The binder covers a largely nonpolar surface on CGI121, a subunit of the EKC/KEOPS complex, here from Mucoromycotina. Two target helices form most of this surface, with loops at its edges.

Target sequence: MESHTLELHPEIGQAHLALFTQVTNAEQLRQRLLKQDATLVCALVDATLVFDRLHALLAVNRAVHSMQTAQLKTHNVHSEIVVDFSNTANISQSLRRFGINDLSQQVLVIKIGGSAPEVESFMRNNIEGELVSLDELEHCRDMKKIQKYYQLGDQSGKLDKVPALIAGAIALKGIL

Starting binder, 63 residues: MSRMAEQKEYYRDIYDTVSDRVEKVEEKVEDDDDDDDDKKKKLKKSLKQAKDYLKLLRKLLGL

Predicted starting complex, target first:
């Protein structure tokens, strides 16, 4: 698990990011989120669509900024994080694409606030899987889906260019 | 040890790439002679949101 200072709003504390592999309870987690279970307050992201740490931290910091400026498009900061991965303005499509599904086995869990020990306990108690380093994102990602969703075209093979292409697609949301 | 200097250069390249992309799209919108005021108003609103995203990106990258 990694804990990152929120660069835009350091007064909120930290964002906690945990990558789980071999997840077996995605269906139950998804049902708890749909029922707005108050004991499961986090973002559950399909890790196969996350390119790297920067990609995730952009979504996190944008969502926290929207929360702090009363500009949330969704009900809370955690659903906002999932939507902020997207290059489309369609909230339902964004949640379907970037949120977990019932069969997800690679899950990026993101929680805003709380101490690192408390949040790590929360994540381990709720996620049935193997907690791994975020360095493993490059082994989890599905570049075919990333290429398709962000419309990277032939550029997807140039891995050092992909972060700028993703950020550009998100920045130009609603124009392209 | 220039690992931090290399990361800053990489982050600046990301920002400059996105900024140049947004600027080129803005120029195309301003040069478009389309008289559809509602379409142009929506495009200008979306461009403002893209510029606001650039400010966020710059701050996040520490630039």
């Amino acid at each position: 698990m990694e804990s990152h200072t929120l660069e835009l709003h350091p007064e909120i504390g930290q964002a906690h990011l945990a990558l789980f592999t071999q997840v077996t309870n995605a269906e139950q987690l998804r049902q708890r989120l749909l029922k707005q279970d108050a004991t499961l307050v986090c973002a559950l992201v399909d890790a196969t669509l996350v390119f790297d740490r920067l990609h995730a931290l952009l979504a996190v910091n944008r969502a926290v900024h929207s929360m702090q400026t009363a500009q949330l498009k969704t009900h809370n900061v955690h659903s906002e994080i999932v939507v902020d991965f997207s290059n489309t303005a369609n909230i339902s499509q964004s949640l379907r694409r970037f949120g977990i599904n019932d069969l997800s086995q690679q899950v990026l869990v993101i929680k805003i606030g709380g101490s690192a020990p408390e949040v790590e306990s929360f994540m381990r108690n709720n996620i049935e899987g193997e907690l791994v380093s975020l360095d493993e994102l490059e082994h989890c990602r599905d570049m075919k889906k990333i290429q398709k969703y962000y419309q990277l075209g032939d550029q997807s093979g140039k891995l050092d260019k992909v972060p700028a292409l993703i950020a550009g697609a998100i920045a130009l949301k609603g124009i392209l | 040890m220039s690992r931090m200097a290399e990361q800053k250069e990489y982050y600046r390249d990301i920002y400059d790439t996105v900024s140049d992309r947004v600027e080129k799209v803005e120029e195309k919108v301003e040069d478009d002679d389309d008289d559809d005021d509602d379409k142009k108003k929506k495009l200008k609103k979306s461009l403002k949101q893209a510029k606001d995203y650039l400010k966020l990106l710059r701050k996040l990258l520490g630039l």

The binder's first helix lies along the target helix running from Asp160 to Leu172. Its second helix reaches from target Ile175 across to the helix bearing Leu54, Leu58 and Arg62, ending near the loop residues Glu7 and Leu8.

All structures and binding effects described here are computed, and none has been measured. Each round makes swaps in the working design, the best binder so far, and is compared with it.

## Round 1

What do R21V in the first helix and K59G in the second do?

Result: Predicted binding is greatly reduced, and neither swap is kept. Binder Val21 still meets target Leu172, but neighbouring Val22 no longer does. Gly59 gives up the lysine's contact with target Leu8 and only grazes Glu7. Glycine also tends to destabilise helices, which may add to the cost.

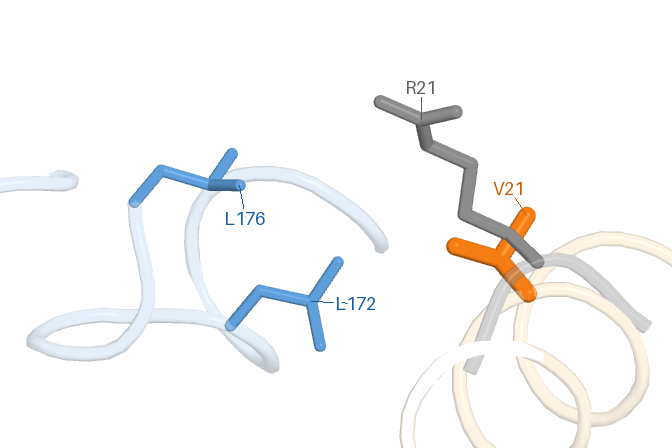
R21V beside target Leu172 and Leu176, with the old side chain in gray, the new one in orange and target residues in blue. In every panel, a dashed line is a polar contact in that particular model; a bond that most other predictions lack is treated as absent in the text.

## Round 2

How does the binder fare with Y53F/L60V, both in the second helix?

Result: Predicted binding is improved, and this becomes the working design. Binder Phe53 retains the tyrosine's contacts with target Arg62, Ile170 and Ala171, while exchanging Ala167 for Leu58. The smaller Val60 stays against target Leu58 and Asn61 but leaves Glu7. A ring without a hydroxyl plausibly suits this mostly nonpolar patch, though either swap could supply the gain.

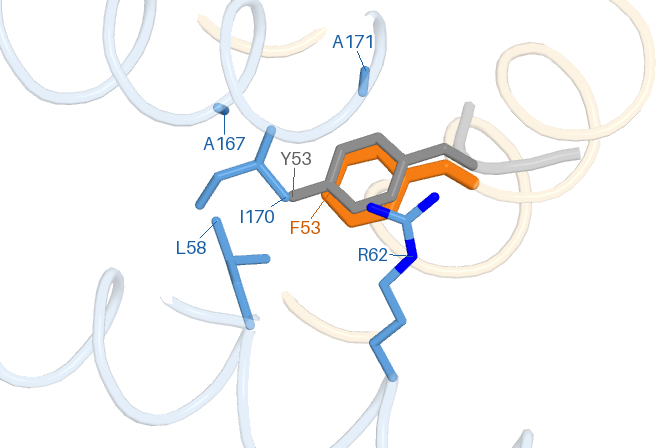
Y53F among target Leu58, Arg62, Ala167, Ile170 and Ala171.

## Round 3

What follows from Y10H/I14L, a turn apart in the first helix?

Result: The modelled interaction gets much weaker, so both are dropped. Binder Tyr10 rests on target Asp160 and hydrogen-bonds to its backbone, whereas the shorter histidine hardly reaches it. Leu14 keeps target Ala164 and adds Pro163. The lost hydrogen bond is the likelier cause, although the swaps are not tested apart.

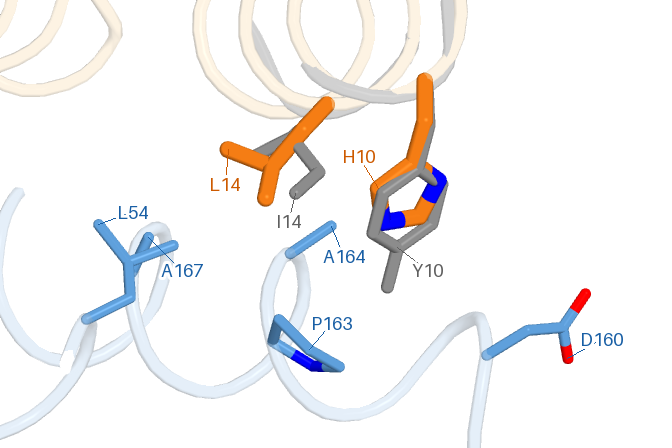
Y10H/I14L near target Asp160, Pro163 and Ala164.

## Round 4

Y10F/L56M changes one residue in each helix. What is the effect?

Result: The variant scores far below the working design and is set aside. It has no reliably predicted placement, so its contacts cannot be read. Phenylalanine lacks the hydroxyl that presumably links binder Tyr10 to target Asp160. Methionine brings a more flexible chain to where binder Leu56 meets target Leu8, Asn61 and Arg62. Either could matter.

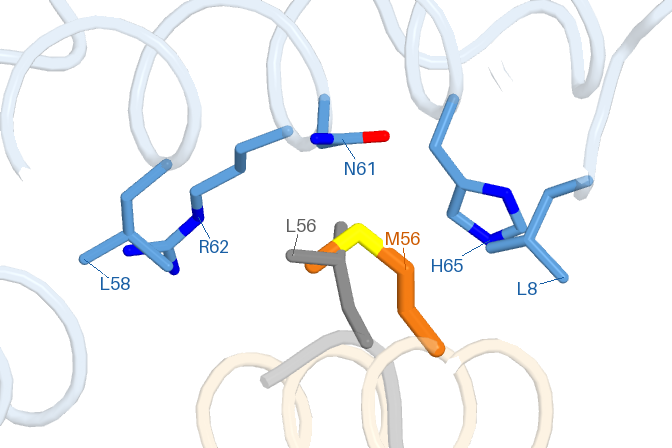
L56M with target Leu8, Asn61, Arg62 and His65.

## Round 5

What happens with R21E/L56F, a charge reversal and a new aromatic ring?

Result: This is expected to be a much weaker binder, and it is discarded. Binder Glu21 makes only marginal contact with target Leu172, on which the arginine rests. Phe56 keeps the leucine's partners and adds target His65, while binder Val60 shifts from target Asn61 to Leu54. Glutamate may be too short and polar to cover Leu172 well.

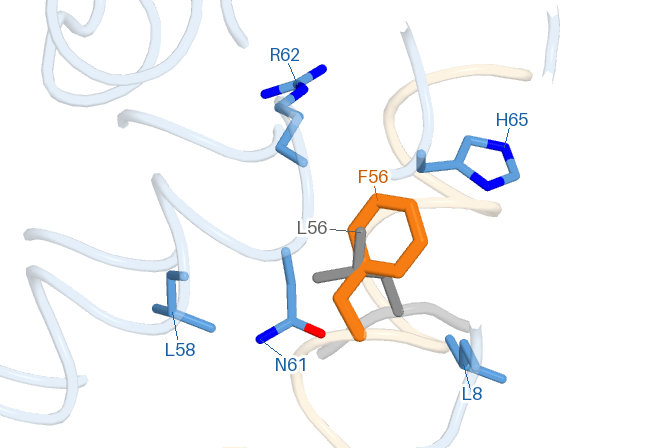
L56F with target Leu8, Asn61, Arg62 and His65.

## Round 6

How do two glutamates in the second helix, L57E/K59E, affect the design?

Result: Predicted binding is sharply reduced, and the working design stands. Binder Glu57 still touches target Leu58, and Glu59 still touches Leu8, though binder Leu56 moves from target Arg62 to His65. Chemistry suggests more than these contacts do. One carboxylate now lies against a hydrophobic side chain, and the other may repel nearby target Glu7.

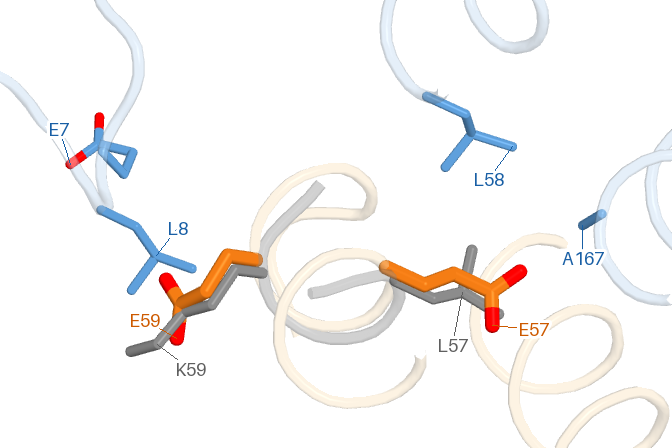
L57E/K59E near target Glu7, Leu8 and Leu58.

## Round 7

What does R21K/L56F do?

Result: The modelled interaction gets weaker, so neither swap is adopted. Binder Lys21 preserves the contact with target Leu172, and Phe56 again adds His65 as binder Val60 leaves target Asn61 for Leu54. This variant differs from round 5 only at position 21 and loses less. Lysine therefore seems to suit that position better than glutamate, perhaps through its longer hydrocarbon stem or positive charge.

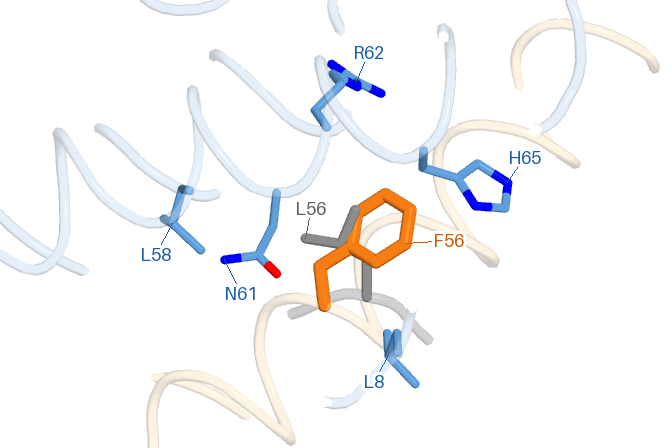
L56F alongside target Leu8, Leu58, Asn61, Arg62 and His65.

## Round 8

R3E/S46G alters the start of the first helix and a site in the second. What comes of it?

Result: Predicted binding is essentially unchanged, and the swaps are not carried forward. Binder position 3 has no lasting contact with the target as either residue. Gly46 loses most of the serine's contact with target Ile175, suggesting that this peripheral contact contributes little.

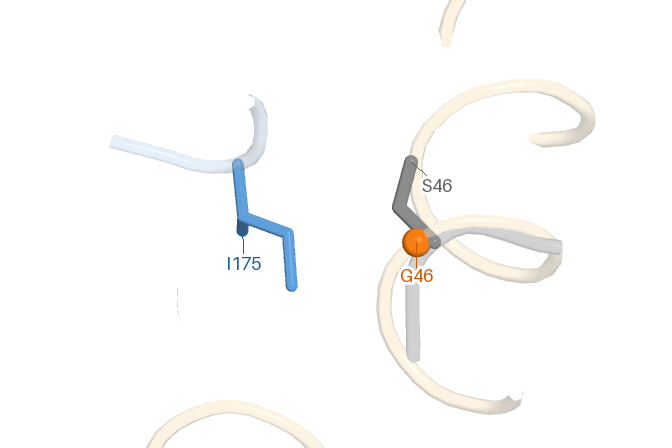
S46G next to target Ile175.

## Round 9

How does F53Y/L56F, which restores the original tyrosine, compare?

Result: It scores below the working design and is left behind. Binder Tyr53 keeps target Arg62, Ile170 and Ala171 but loses Leu58. Phe56 now touches only target Leu8, and binder Val18 loses target Ala164. This fits a preference for phenylalanine at 53, but L56F also appears in two other weaker variants and could be responsible.

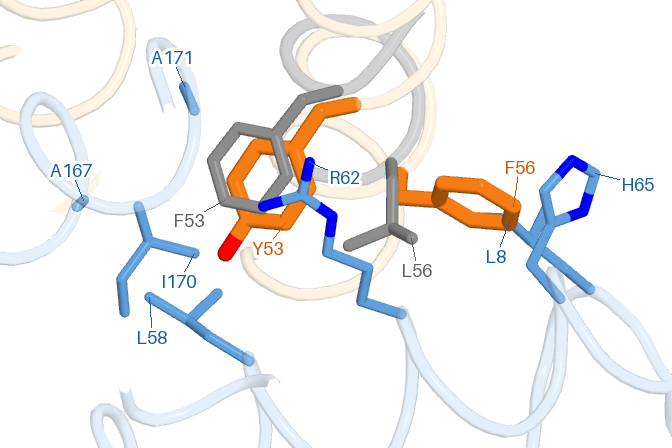
F53Y/L56F with target Leu8, Leu58, Arg62, Ile170 and Ala171.

## Round 10

What is the effect of D38A/R58K, both in the second helix?

Result: The variant scores about level with the working design, which stays in place. Neither binder position contacts the target consistently, before or after, so the interface probably has little use for these side chains.

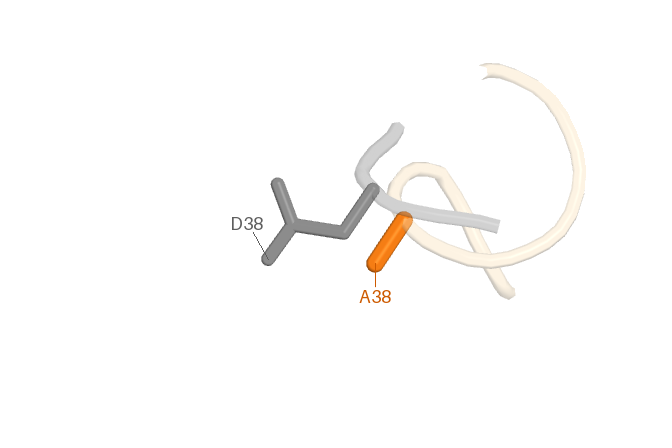
D38A, with no target residue near enough to be drawn.

## Round 11

V25E/Q49F adds a charge to the first helix and a ring to the second. What happens?

Result: Predicted binding is reduced, and the pair is dropped. Binder Gln49 only brushes target Arg62, whereas Phe49 reaches Arg62, His65, Ser66 and Gln71. Binder Asp52 also gains a hydrogen bond to target His65. However, Glu25 puts a charge against target Leu172, binder Val18 loses target Ala164, and binder Leu56 trades target Arg62 for His65. New contacts at the polar rim apparently fail to offset these changes.

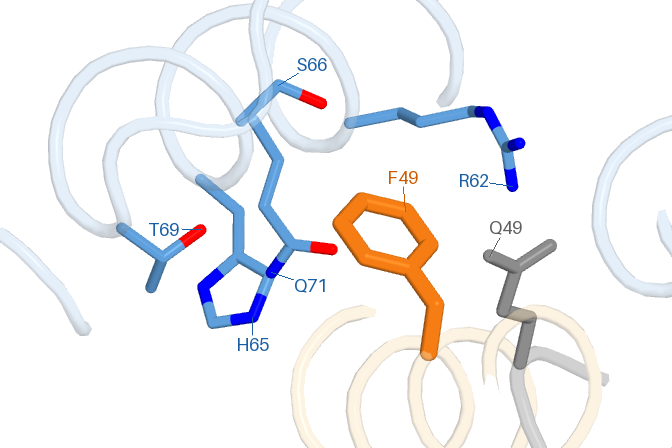
Q49F near target Arg62, His65, Ser66 and Gln71.

## Round 12

What do F53D/L56Y, about a turn apart in the second helix, do?

Result: The variant is expected to be a far weaker binder and is not kept. Its position on the target is too uncertain to assign contacts. Aspartate replaces the binder ring that covers target Leu58, Ile170 and Ala171 with a short, charged group, probably a poor match. The bulky Tyr56 may contribute too.

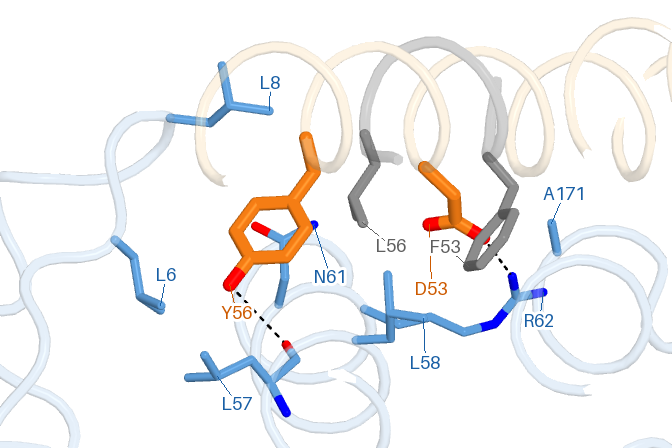
F53D/L56Y with target Leu8, Leu58, Asn61, Arg62 and Ala171.

## Round 13

How does the binder respond to two phenylalanines, L57F/K59F?

Result: The modelled interaction gets weaker, and the working design is retained. Binder Phe57 keeps target Leu58 and adds Ala167, while Phe59 keeps Leu8 and adds Glu7. These contacts do not explain the decline, though the rigid rings may fit less comfortably than the chains they replace.

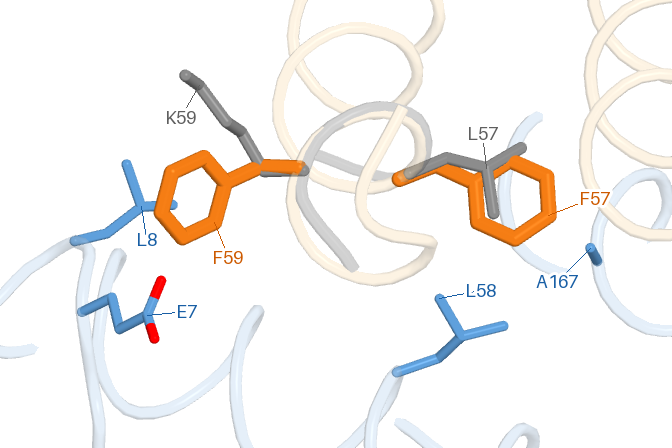
L57F/K59F near target Glu7, Leu8, Leu58 and Ala167.

## Round 14

V22M/A50F enlarges one side chain in each helix. What is the outcome?

Result: Predicted binding is greatly reduced, so both are discarded. No dependable bound arrangement emerges. In the working design, binder Val22 sits against target Leu172, and Ala50 lightly touches Ala171 and Leu172. Larger side chains may crowd this spot or disturb the packing between the binder's own helices.

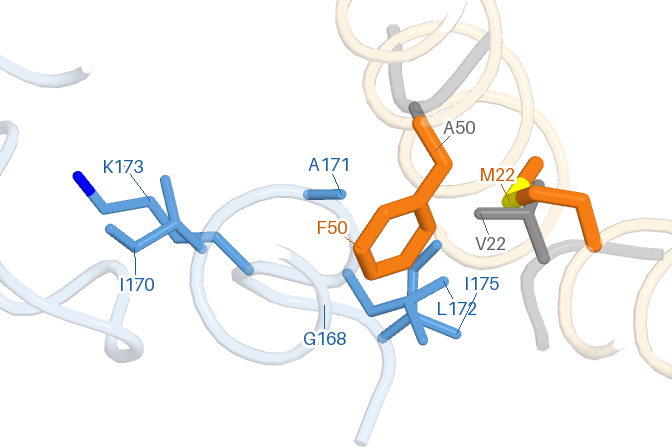
V22M/A50F laid onto the earlier design's pose, near target Gly168, Ala171, Leu172 and Ile175.

## Round 15

What results from F53Q/L61V in the second helix?

Result: The variant scores far below the working design and goes no further. Binder Gln53 holds on to target Arg62 and Ala171 but loses Leu58 and Ile170. Val61 still meets target Leu54, yet binder Leu56 loses target Arg62 and binder Val60 loses target Leu58. As with aspartate, a polar residue at 53 seems a poor substitute for the ring, although L61V may share the cost.

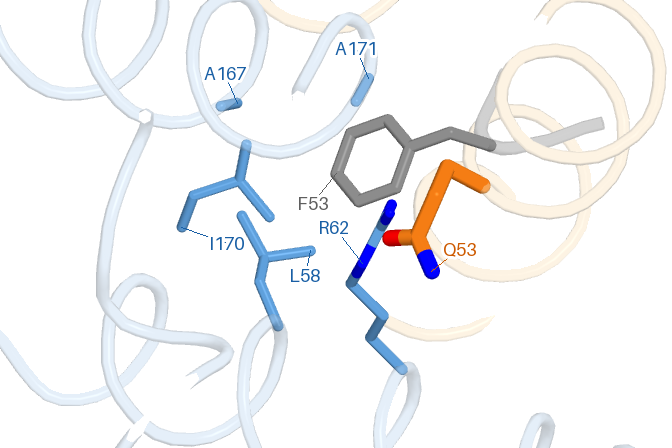
F53Q among target Leu58, Arg62, Ile170 and Ala171.

## Round 16

What does L56I/K59S, near the end of the second helix, do?

Result: This is expected to be a stronger binder, and it becomes the working design. Binder Ile56 keeps target Asn61 and Arg62 while exchanging Leu8 for His65. Ser59 stays against target Leu8 and forms a hydrogen bond to Glu7, which the lysine does not. Binder Val60 also gains target Leu54. The new bond and the compact, branched isoleucine are both plausible sources of the gain.

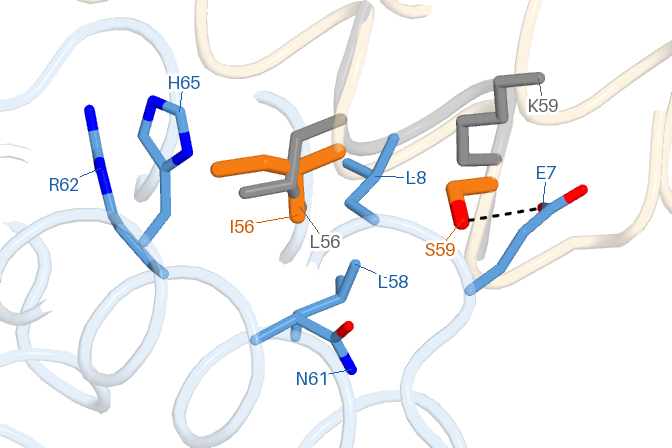
L56I/K59S with target Glu7, Leu8, Asn61, Arg62 and His65.

## Round 17

How does K41A/L47I, earlier in the second helix, fare?

Result: Predicted binding is about the same, and the swaps are not taken up. Binder position 41 makes no stable target contact either way. Ile47 only skims target Ile175, where the leucine makes fuller contact. As in round 8, loosening this edge appears to cost little.

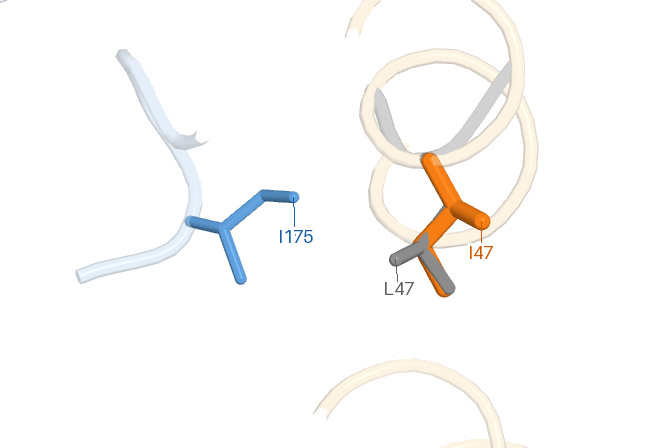
L47I next to target Ile175.

## What this target wants

The best design is that of round 16, carrying Y53F/L56I/K59S/L60V. It scores above the starting binder, and its interface is predicted with confidence.

Final binder: MSRMAEQKEYYRDIYDTVSDRVEKVEEKVEDDDDDDDDKKKKLKKSLKQAKDFLKILRSVLGL

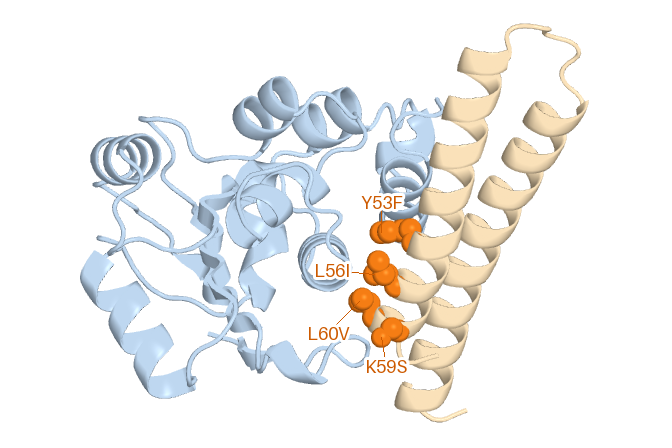
The whole final complex, with the target in pale blue, the binder in pale orange and side chains that differ from the start as orange spheres.

Because the swaps come in pairs, preferences at single positions are inferences. In the binder's first helix, the predictions favor Tyr10, hydrogen-bonded to the backbone of target Asp160. Ile14, Thr17 and Val18 cover target Ala164, while the long Arg21 and the small, nonpolar Val22 and Val25 surround target Leu172.

In the second helix, they favor a nonpolar ring at 53, spanning target Leu58, Arg62, Ile170 and Ala171. Aliphatic side chains suit the positions that follow: Ile56 against target Asn61, Arg62 and His65, then Leu57, Val60 and Leu61 over the patch around target Leu54 and Leu58. At 59, a small hydrogen-bond donor, serine, suits target Glu7. Binder positions 3, 38, 41 and 58, and the edge beside target Ile175, appear tolerant.

The predictions argue against replacing binder Tyr10, putting acidic residues at 21, 25, 57 or 59, placing polar residues at 53, or using glycine at 59. They also disfavor extra bulk at 22 and 50, and aromatic rings at 56, 57 and 59, even where those rings touch more of the target.